# Mutating a minibinder against an ArsR family regulator

The target is an ArsR family transcriptional regulator from Pseudomonadota.

Target sequence: MKNMPPEALEEVAGYFQVLAEPTRLRILNILREGERNVGELAQMCGYTAANVSRHLSLMTKHGLVAREGRGTSVYYRFADESVFALCDLVCDNIARQLQRSAASRALFSVAPVAH

Starting binder sequence: SSKKEKEMVKLLEKIVEIVAKYAEKSPEFKKLFKLAKKVIKAYGDEKKFKKLFDKAADYYYQMFEEVIKESGISKSYLKELKKLFDKAVDIHDS

Predicted complex (target, then binder):
Amino acid sequence: MKNMPPEALEEVAGYFQVLAEPTRLRILNILREGERNVGELAQMCGYTAANVSRHLSLMTKHGLVAREGRGTSVYYRFADESVFALCDLVCDNIARQLQRSAASRALFSVAPVAH
Amino acid sequence: SSKKEKEMVKLLEKIVEIVAKYAEKSPEFKKLFKLAKKVIKAYGDEKKFKKLFDKAADYYYQMFEEVIKESGISKSYLKELKKLFDKAVDIHDS
């Protein structure tokens, strides 16, 4: 991130803060596979509808999801595929760090790596 | 009723106090007022209370960015409403 003004840094920080929540990441994973309403998301995640609604509001505000009215129901979809590219990058890095830690532990352990 | 529902009712009563100030000027605040009052009235029926709270909270979060900004509500009341609802949801989920 080069030469960003303070206001832009605040926007970027806010975006990452929205991603820094396992429930919201789970919602994104579900929405990657298709549009859902709040009731469906609550059932699929095992959370209350109130909690899911709060998460979706925050995600909408920061542009991670978009909503559409269909009759009396509101459906959500992911807003842009870029969030998945970002998350995939982070997941790949974490996986490499865990592989290096497992290899280090194997050098100092008498037991093989377990599941 | 549970201790959690009693604490949530206290938060909802504060929410009603704020929302009532704008209910005559805003159909959206009037609807939120009615939903919050219904939740309070359901105190003692755990199933009904939880269901109605989900409905009130869903409505609050859906209207937050687009509708509330244009309502003329002060920024301090907007922040207080958010804090109250967020706290009530935290109790509801615990």

All structures and changes in binding here come from prediction, not measurement.

## D54E+Q62E+V89I

Binder D54 touches target A49 and hydrogen-bonds to A50's backbone, Q62 grazes target V38, R67, V74 and Y76, and V89 rests against target A50, N51 and R54. What does D54E+Q62E+V89I do?

It is predicted to diminish binding greatly, leaving no reliable pose. The contacts do not explain why such conservative mutations cost so much. The parent, meaning the best design so far, stays unchanged.

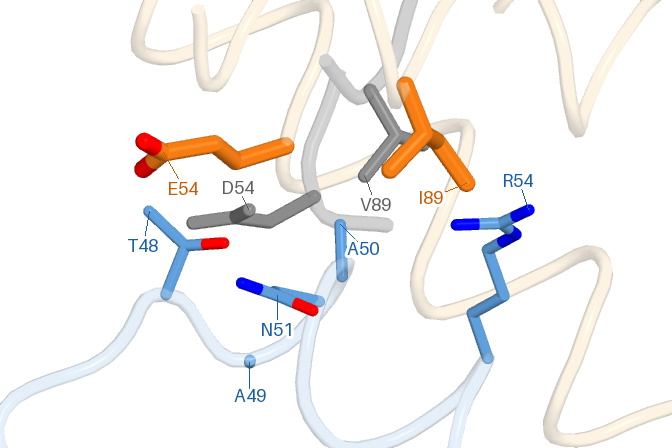
V89I and D54E near target A49, A50 and R54, with old side chains gray, new ones orange and target residues blue. These views use one predicted model apiece and draw its polar contacts as dashes; only those that persist from model to model count as bonds in the text.

## A57S+Y61L+D93A

Binder A57 touches target A50, Y61 lies across target S53, R54 and S57, and D93 hydrogen-bonds to target T48 and N51. How does A57S+Y61L+D93A fare?

Predicted binding is sharply diminished. Losing both an aromatic ring and a hydrogen-bonding carboxylate may loosen helices 3 and 5 together.

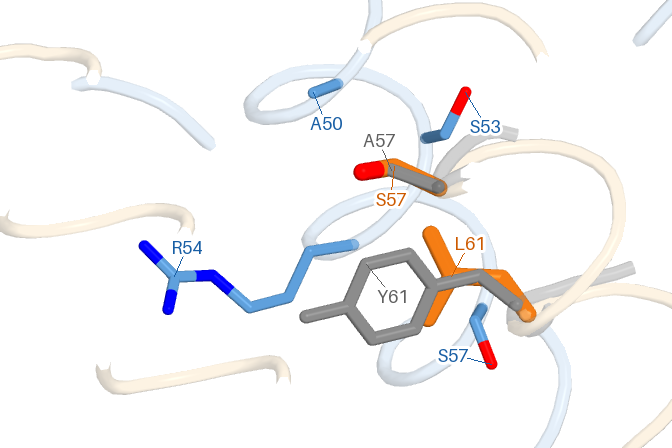
Y61L and A57S overlaid on the parent's pose, beside target A50, S53, R54 and S57.

## Y61R+H92L+D93Y

What if Y61R+H92L+D93Y replaces the binder's ring beside target R54 and two helix 5 residues that meet target T48?

This mutant is predicted to diminish binding severely. Arginine may be repelled by target R54, and tyrosine probably cannot reproduce aspartate's short-range hydrogen bonds.

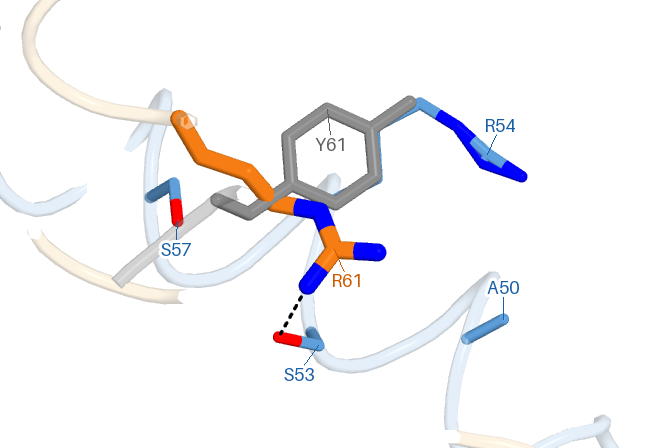
Y61R beside target S53, R54 and S57.

## Q62W+D90Q

Binder Q62 skims the target's strands, while D90 forms a salt bridge with target R54. Does Q62W+D90Q help?

No, the pair is expected to diminish binding greatly. Neutral glutamine cannot keep the salt bridge, and tryptophan may crowd the strands.

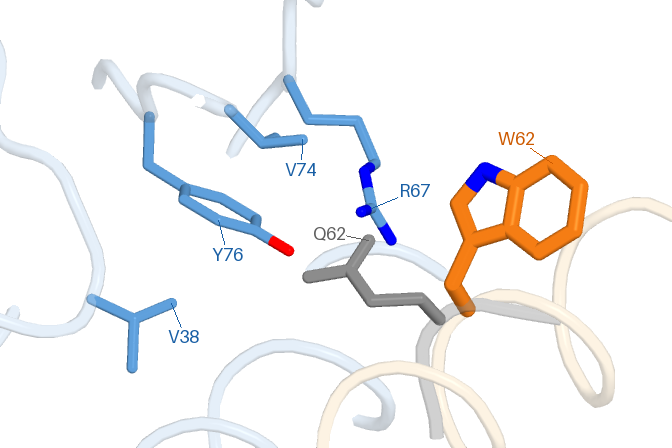
Q62W near target V38, R67, V74 and Y76.

## F53L+E65A

Binder F53, in helix 3, leans on target A50, and E65, in helix 4, on target K61. What follows from F53L+E65A?

Modelled binding diminishes steeply. Both side chains shrink and may lose their reach, though no dependable pose is available to confirm this.

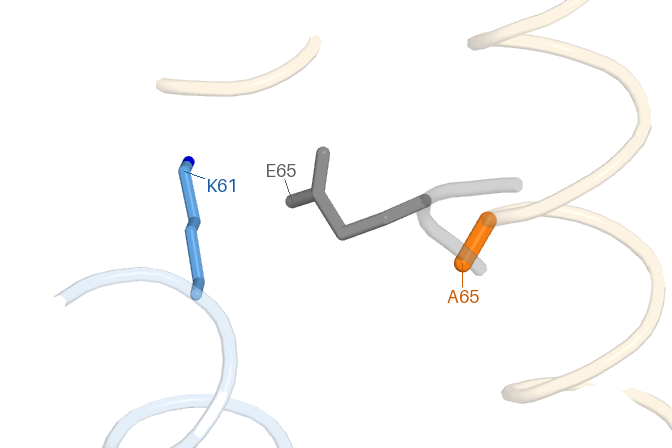
E65A superimposed on the parent's pose, near target K61.

## A57D+Y61Q+E65K

Binder A57, Y61 and E65 line up along the target from A50 to K61. How does A57D+Y61Q+E65K compare with the parent?

It is predicted to diminish binding substantially. Plausible costs include a buried charge against target A50, the missing ring and repulsion from target K61.

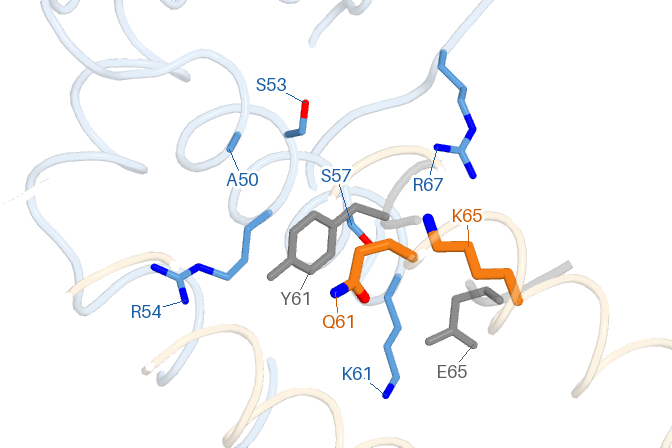
Y61Q and E65K on the parent's pose, with target S53, R54, S57 and K61.

## F53L+D86K

Binder F53 contacts target A50, while D86 holds target R54 through a salt bridge and a backbone hydrogen bond. What is the effect of F53L+D86K?

Computed binding is greatly diminished. Lysine likely repels target R54, although F53L may share the blame.

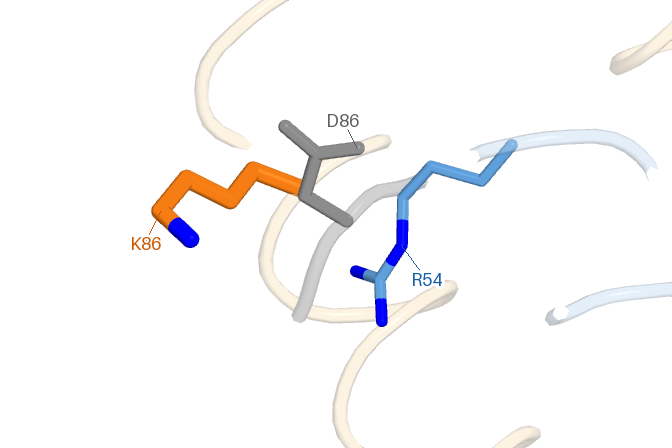
D86K placed on the parent's pose, beside target R54.

## Y61W+E65F+D90I

Binder Y61 and D90 both engage target R54, and E65 touches target K61. What comes of the more hydrophobic Y61W+E65F+D90I?

The mutations are predicted to diminish binding heavily. Isoleucine forfeits a salt bridge, and tryptophan may be too bulky for the tyrosine's site.

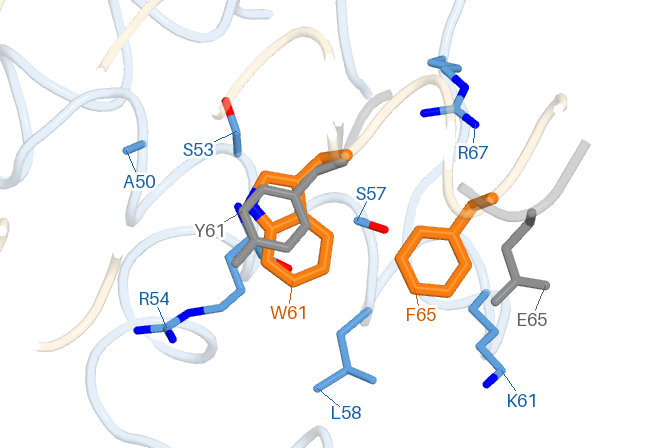
Y61W and E65F overlaid on the parent's pose, near target R54, S57 and K61.

## L35K+D58V+H92M

Binder L35, in helix 2, has no lasting target contact, D58 hydrogen-bonds to target S53, and H92 touches target T48. How does L35K+D58V+H92M fare?

It is predicted to boost binding greatly and becomes the parent. V58 nestles against target A49 and S53, while K35 and M92 make no persistent contact. The binder gives up F53's packing and hydrogen bonds from D54 and Y61. Valine plausibly suits the methyl group of target A49 and avoids burying a charge, but its contribution is not isolated.

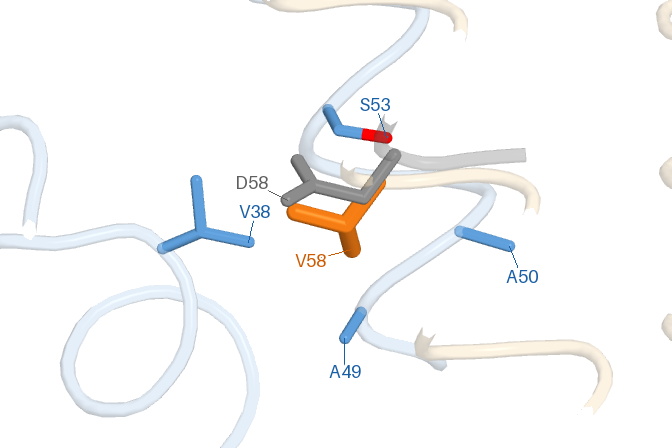
D58V among target V38, A49, A50 and S53.

## D54E+D86L+D90G

In this parent, D54 only brushes target T48, A49 and A50, while D86's backbone and D90's carboxylate hold target R54. What does D54E+D86L+D90G do?

Predicted binding diminishes drastically. Removing two acids probably leaves target R54 without a countercharge, and glycine may destabilize helix 5.

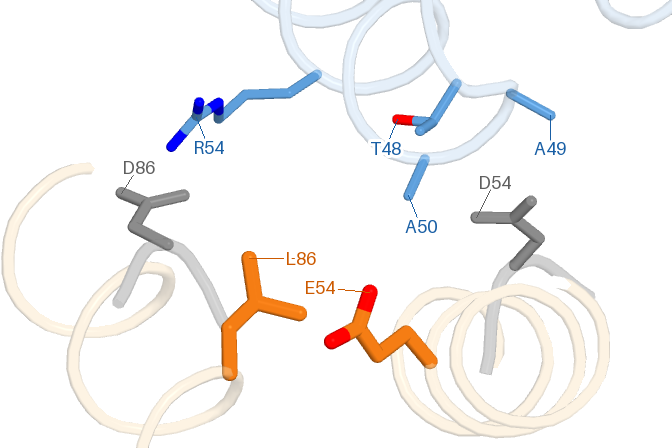
D54E and D86L on the parent's pose, with target A49, A50 and R54.

## Y61F+Q62D+V89F

Binder Y61 and V89 both touch target R54, and Q62 now contacts target V74 and bonds through its backbone to target R67. Is Y61F+Q62D+V89F an improvement?

No, it is expected to diminish binding sharply. Phenylalanine may overfill the valine's space, though the lost hydroxyl or shorter side chain at 62 could also matter.

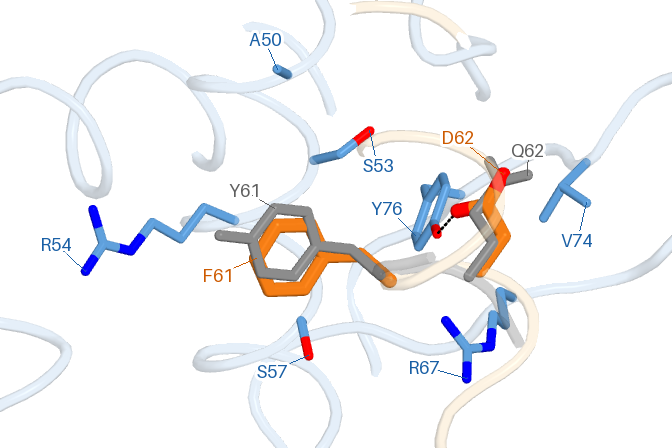
Y61F and Q62D near target S53, R54, R67 and V74.

## V58Y+V89G+D93S

Binder V58 sits against target A49 and S53, V89 covers target A50, N51 and R54, and D93 bonds to target T48 and N51. What happens with V58Y+V89G+D93S?

Binding is predicted to diminish greatly. Tyrosine may be too large, glycine offers no side chain to pack, and serine may fall short of aspartate's partners.

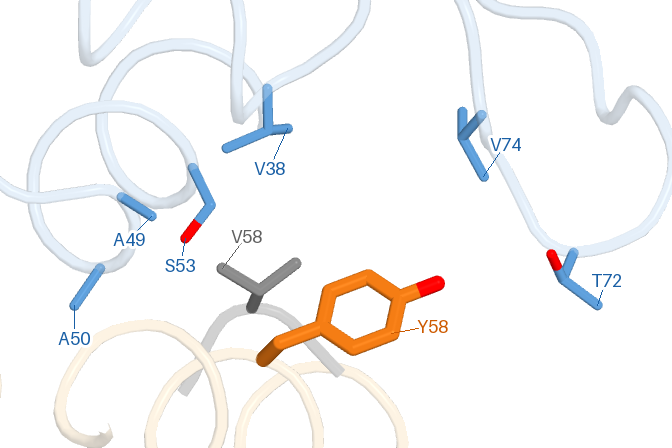
V58Y superimposed on the parent's pose, near target V38, A49 and S53.

## V58T+V89A

The same two binder valines lie against the target helix running through A49 and R54. How does V58T+V89A compare?

Modelled binding is diminished. T58 keeps target A49 and hydrogen-bonds to A50's backbone, but A89 hardly reaches target R54, and binder A57 loses its contact. New polar contacts, including a salt bridge from binder D86, apparently cannot repay the lost packing.

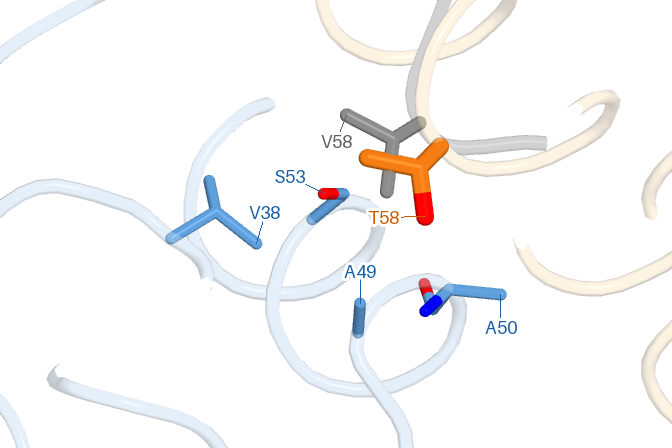
V58T beside target A49, A50 and S53.

## Y61H+E65F+D90G

Binder Y61 spans target S53, R54 and S57, E65 grazes target S57 and K61, and D90 pairs with target R54. What results from Y61H+E65F+D90G?

The combination is predicted to diminish binding. H61 keeps the ring's contacts and adds hydrogen bonds to target S53 and R54's backbone, while F65 meets target T60 and K61. However, target R54 loses its bonds to binder positions 86 and 90, which probably outweighs those gains.

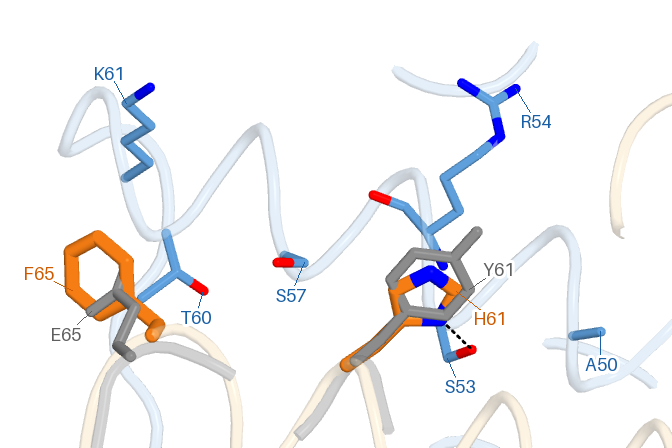
Y61H and E65F with target S53, R54, T60 and K61.

## A57K+E66D+D86T

Binder A57 touches target A50, E66 skims target R67, and D86's backbone bonds to target R54. Does A57K+E66D+D86T help?

No, computed binding is severely diminished. Lysine may not fit where alanine does, and threonine removes a negative charge near target R54.

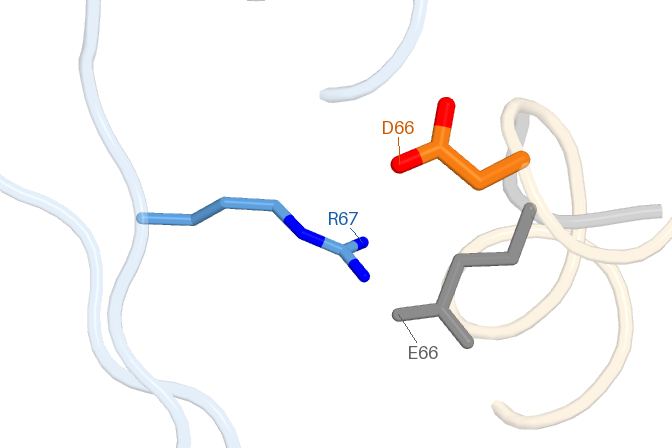
E66D placed on the parent's pose, near target R67.

## Q62E+F64D

Binder Q62 contacts target R67 and V74, while the loop residue F64 has no stable target partner. What does Q62E+F64D do?

The pair is predicted to boost binding and is carried forward into the parent. E62 keeps both contacts and adds a hydrogen bond to target Y76, while D64 just reaches target R67. The new bond and extra negative charge near that arginine may both contribute.

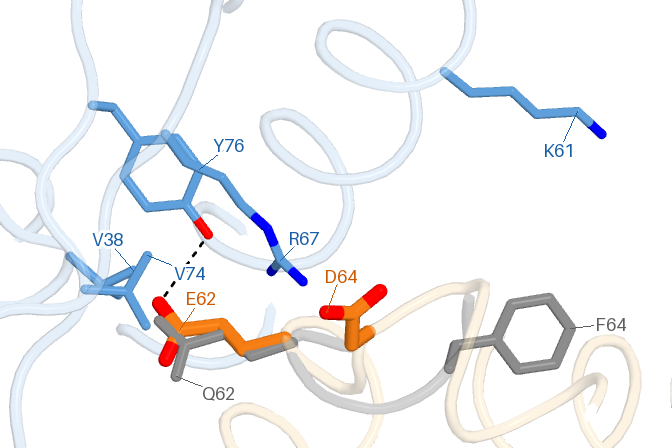
Q62E and F64D near target R67, V74 and Y76.

## V89N+D90E

Binder V89 rests on target A50, N51 and R54, next to the salt bridge from D90. How does V89N+D90E fare?

It is expected to diminish binding. N89 hydrogen-bonds to target A50's backbone but packs only against that residue, E90 loses the salt bridge, and binder D86 loses its backbone bond. Holding target R54 seems to require geometry as well as charge.

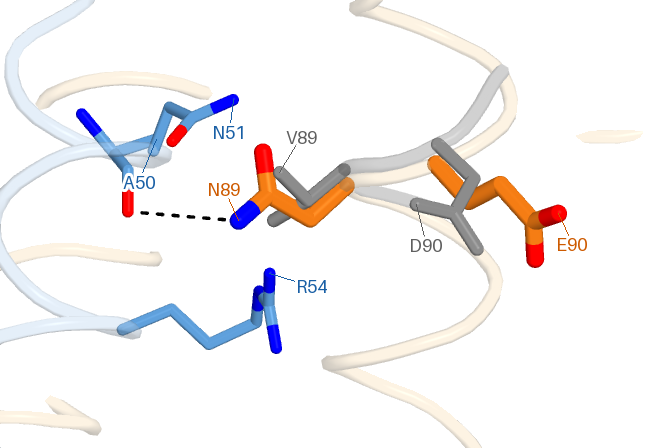
V89N and D90E beside target A50, N51 and R54.

## A57D+V58A

Binder A57 and V58 together cover target A49, A50 and S53. What follows from A57D+V58A?

Predicted binding diminishes steeply, with no trustworthy pose. Aspartate likely pushes a charge against a nonpolar spot, while alanine at 58 offers less surface for packing.

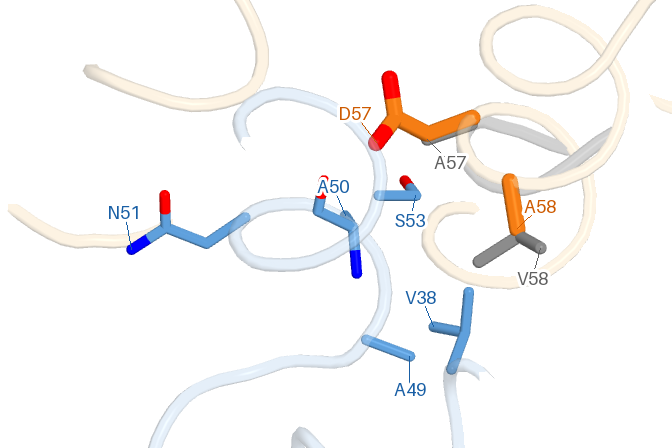
V58A and A57D overlaid on the parent's pose, with target A49, A50 and S53.

## S2K+D54E+V89I

Binder S2, in helix 1, makes no regular target contact, D54 touches target A49, and V89 meets target A50, N51 and R54. What is the effect of S2K+D54E+V89I?

Binding is predicted to stay about the same, so the parent is kept. E54 hydrogen-bonds to the backbone of target A49 and A50, and I89 retains valine's partners. Hydrogen bonds lost from binder D93 and E62 may offset the gains. D54E, V89I and Q62E are tolerated together here, unlike in the starting design, suggesting that their effect depends on the surrounding sequence.

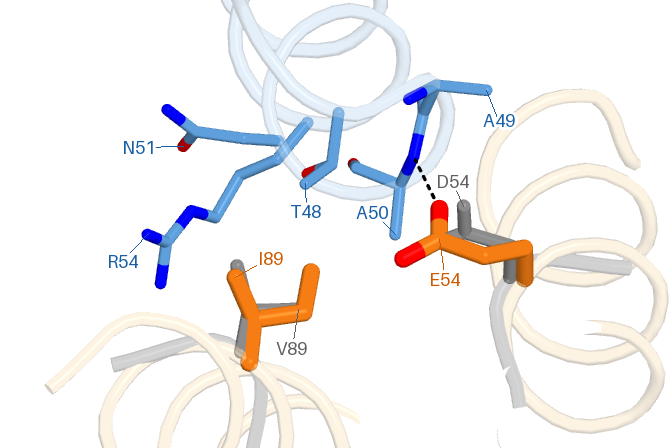
V89I and D54E near target A49, A50, N51 and R54.

## L35K+D58V+Q62E+F64D+H92M

The best design overall carries these five mutations, which together are predicted to boost binding greatly over the start.

Final binder sequence: SSKKEKEMVKLLEKIVEIVAKYAEKSPEFKKLFKKAKKVIKAYGDEKKFKKLFDKAAVYYYEMDEEVIKESGISKSYLKELKKLFDKAVDIMDS

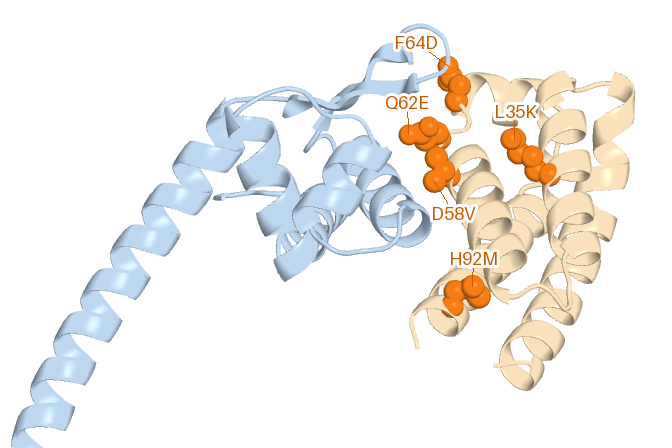
The final complex, with the target pale blue, the binder pale orange and side chains that differ from the start as orange spheres.

The predictions favor compact nonpolar side chains against the target helix around A49 and A50: alanine at binder position 57, valine at 58, and valine or perhaps isoleucine at 89. Tyrosine at 61 extends this packing over target S53, R54 and S57.

Around that core they favor acids: binder D86 and D90 for target R54, D93 for target T48 and N51, and E62 with D64 toward target Y76 and R67. Because the mutations come in groups, each preference is an inference. The predictions argue against charge at 57, aromatic or very small residues at 58 and 89, positive charge near target R54, and trading away the salt bridge from binder D90.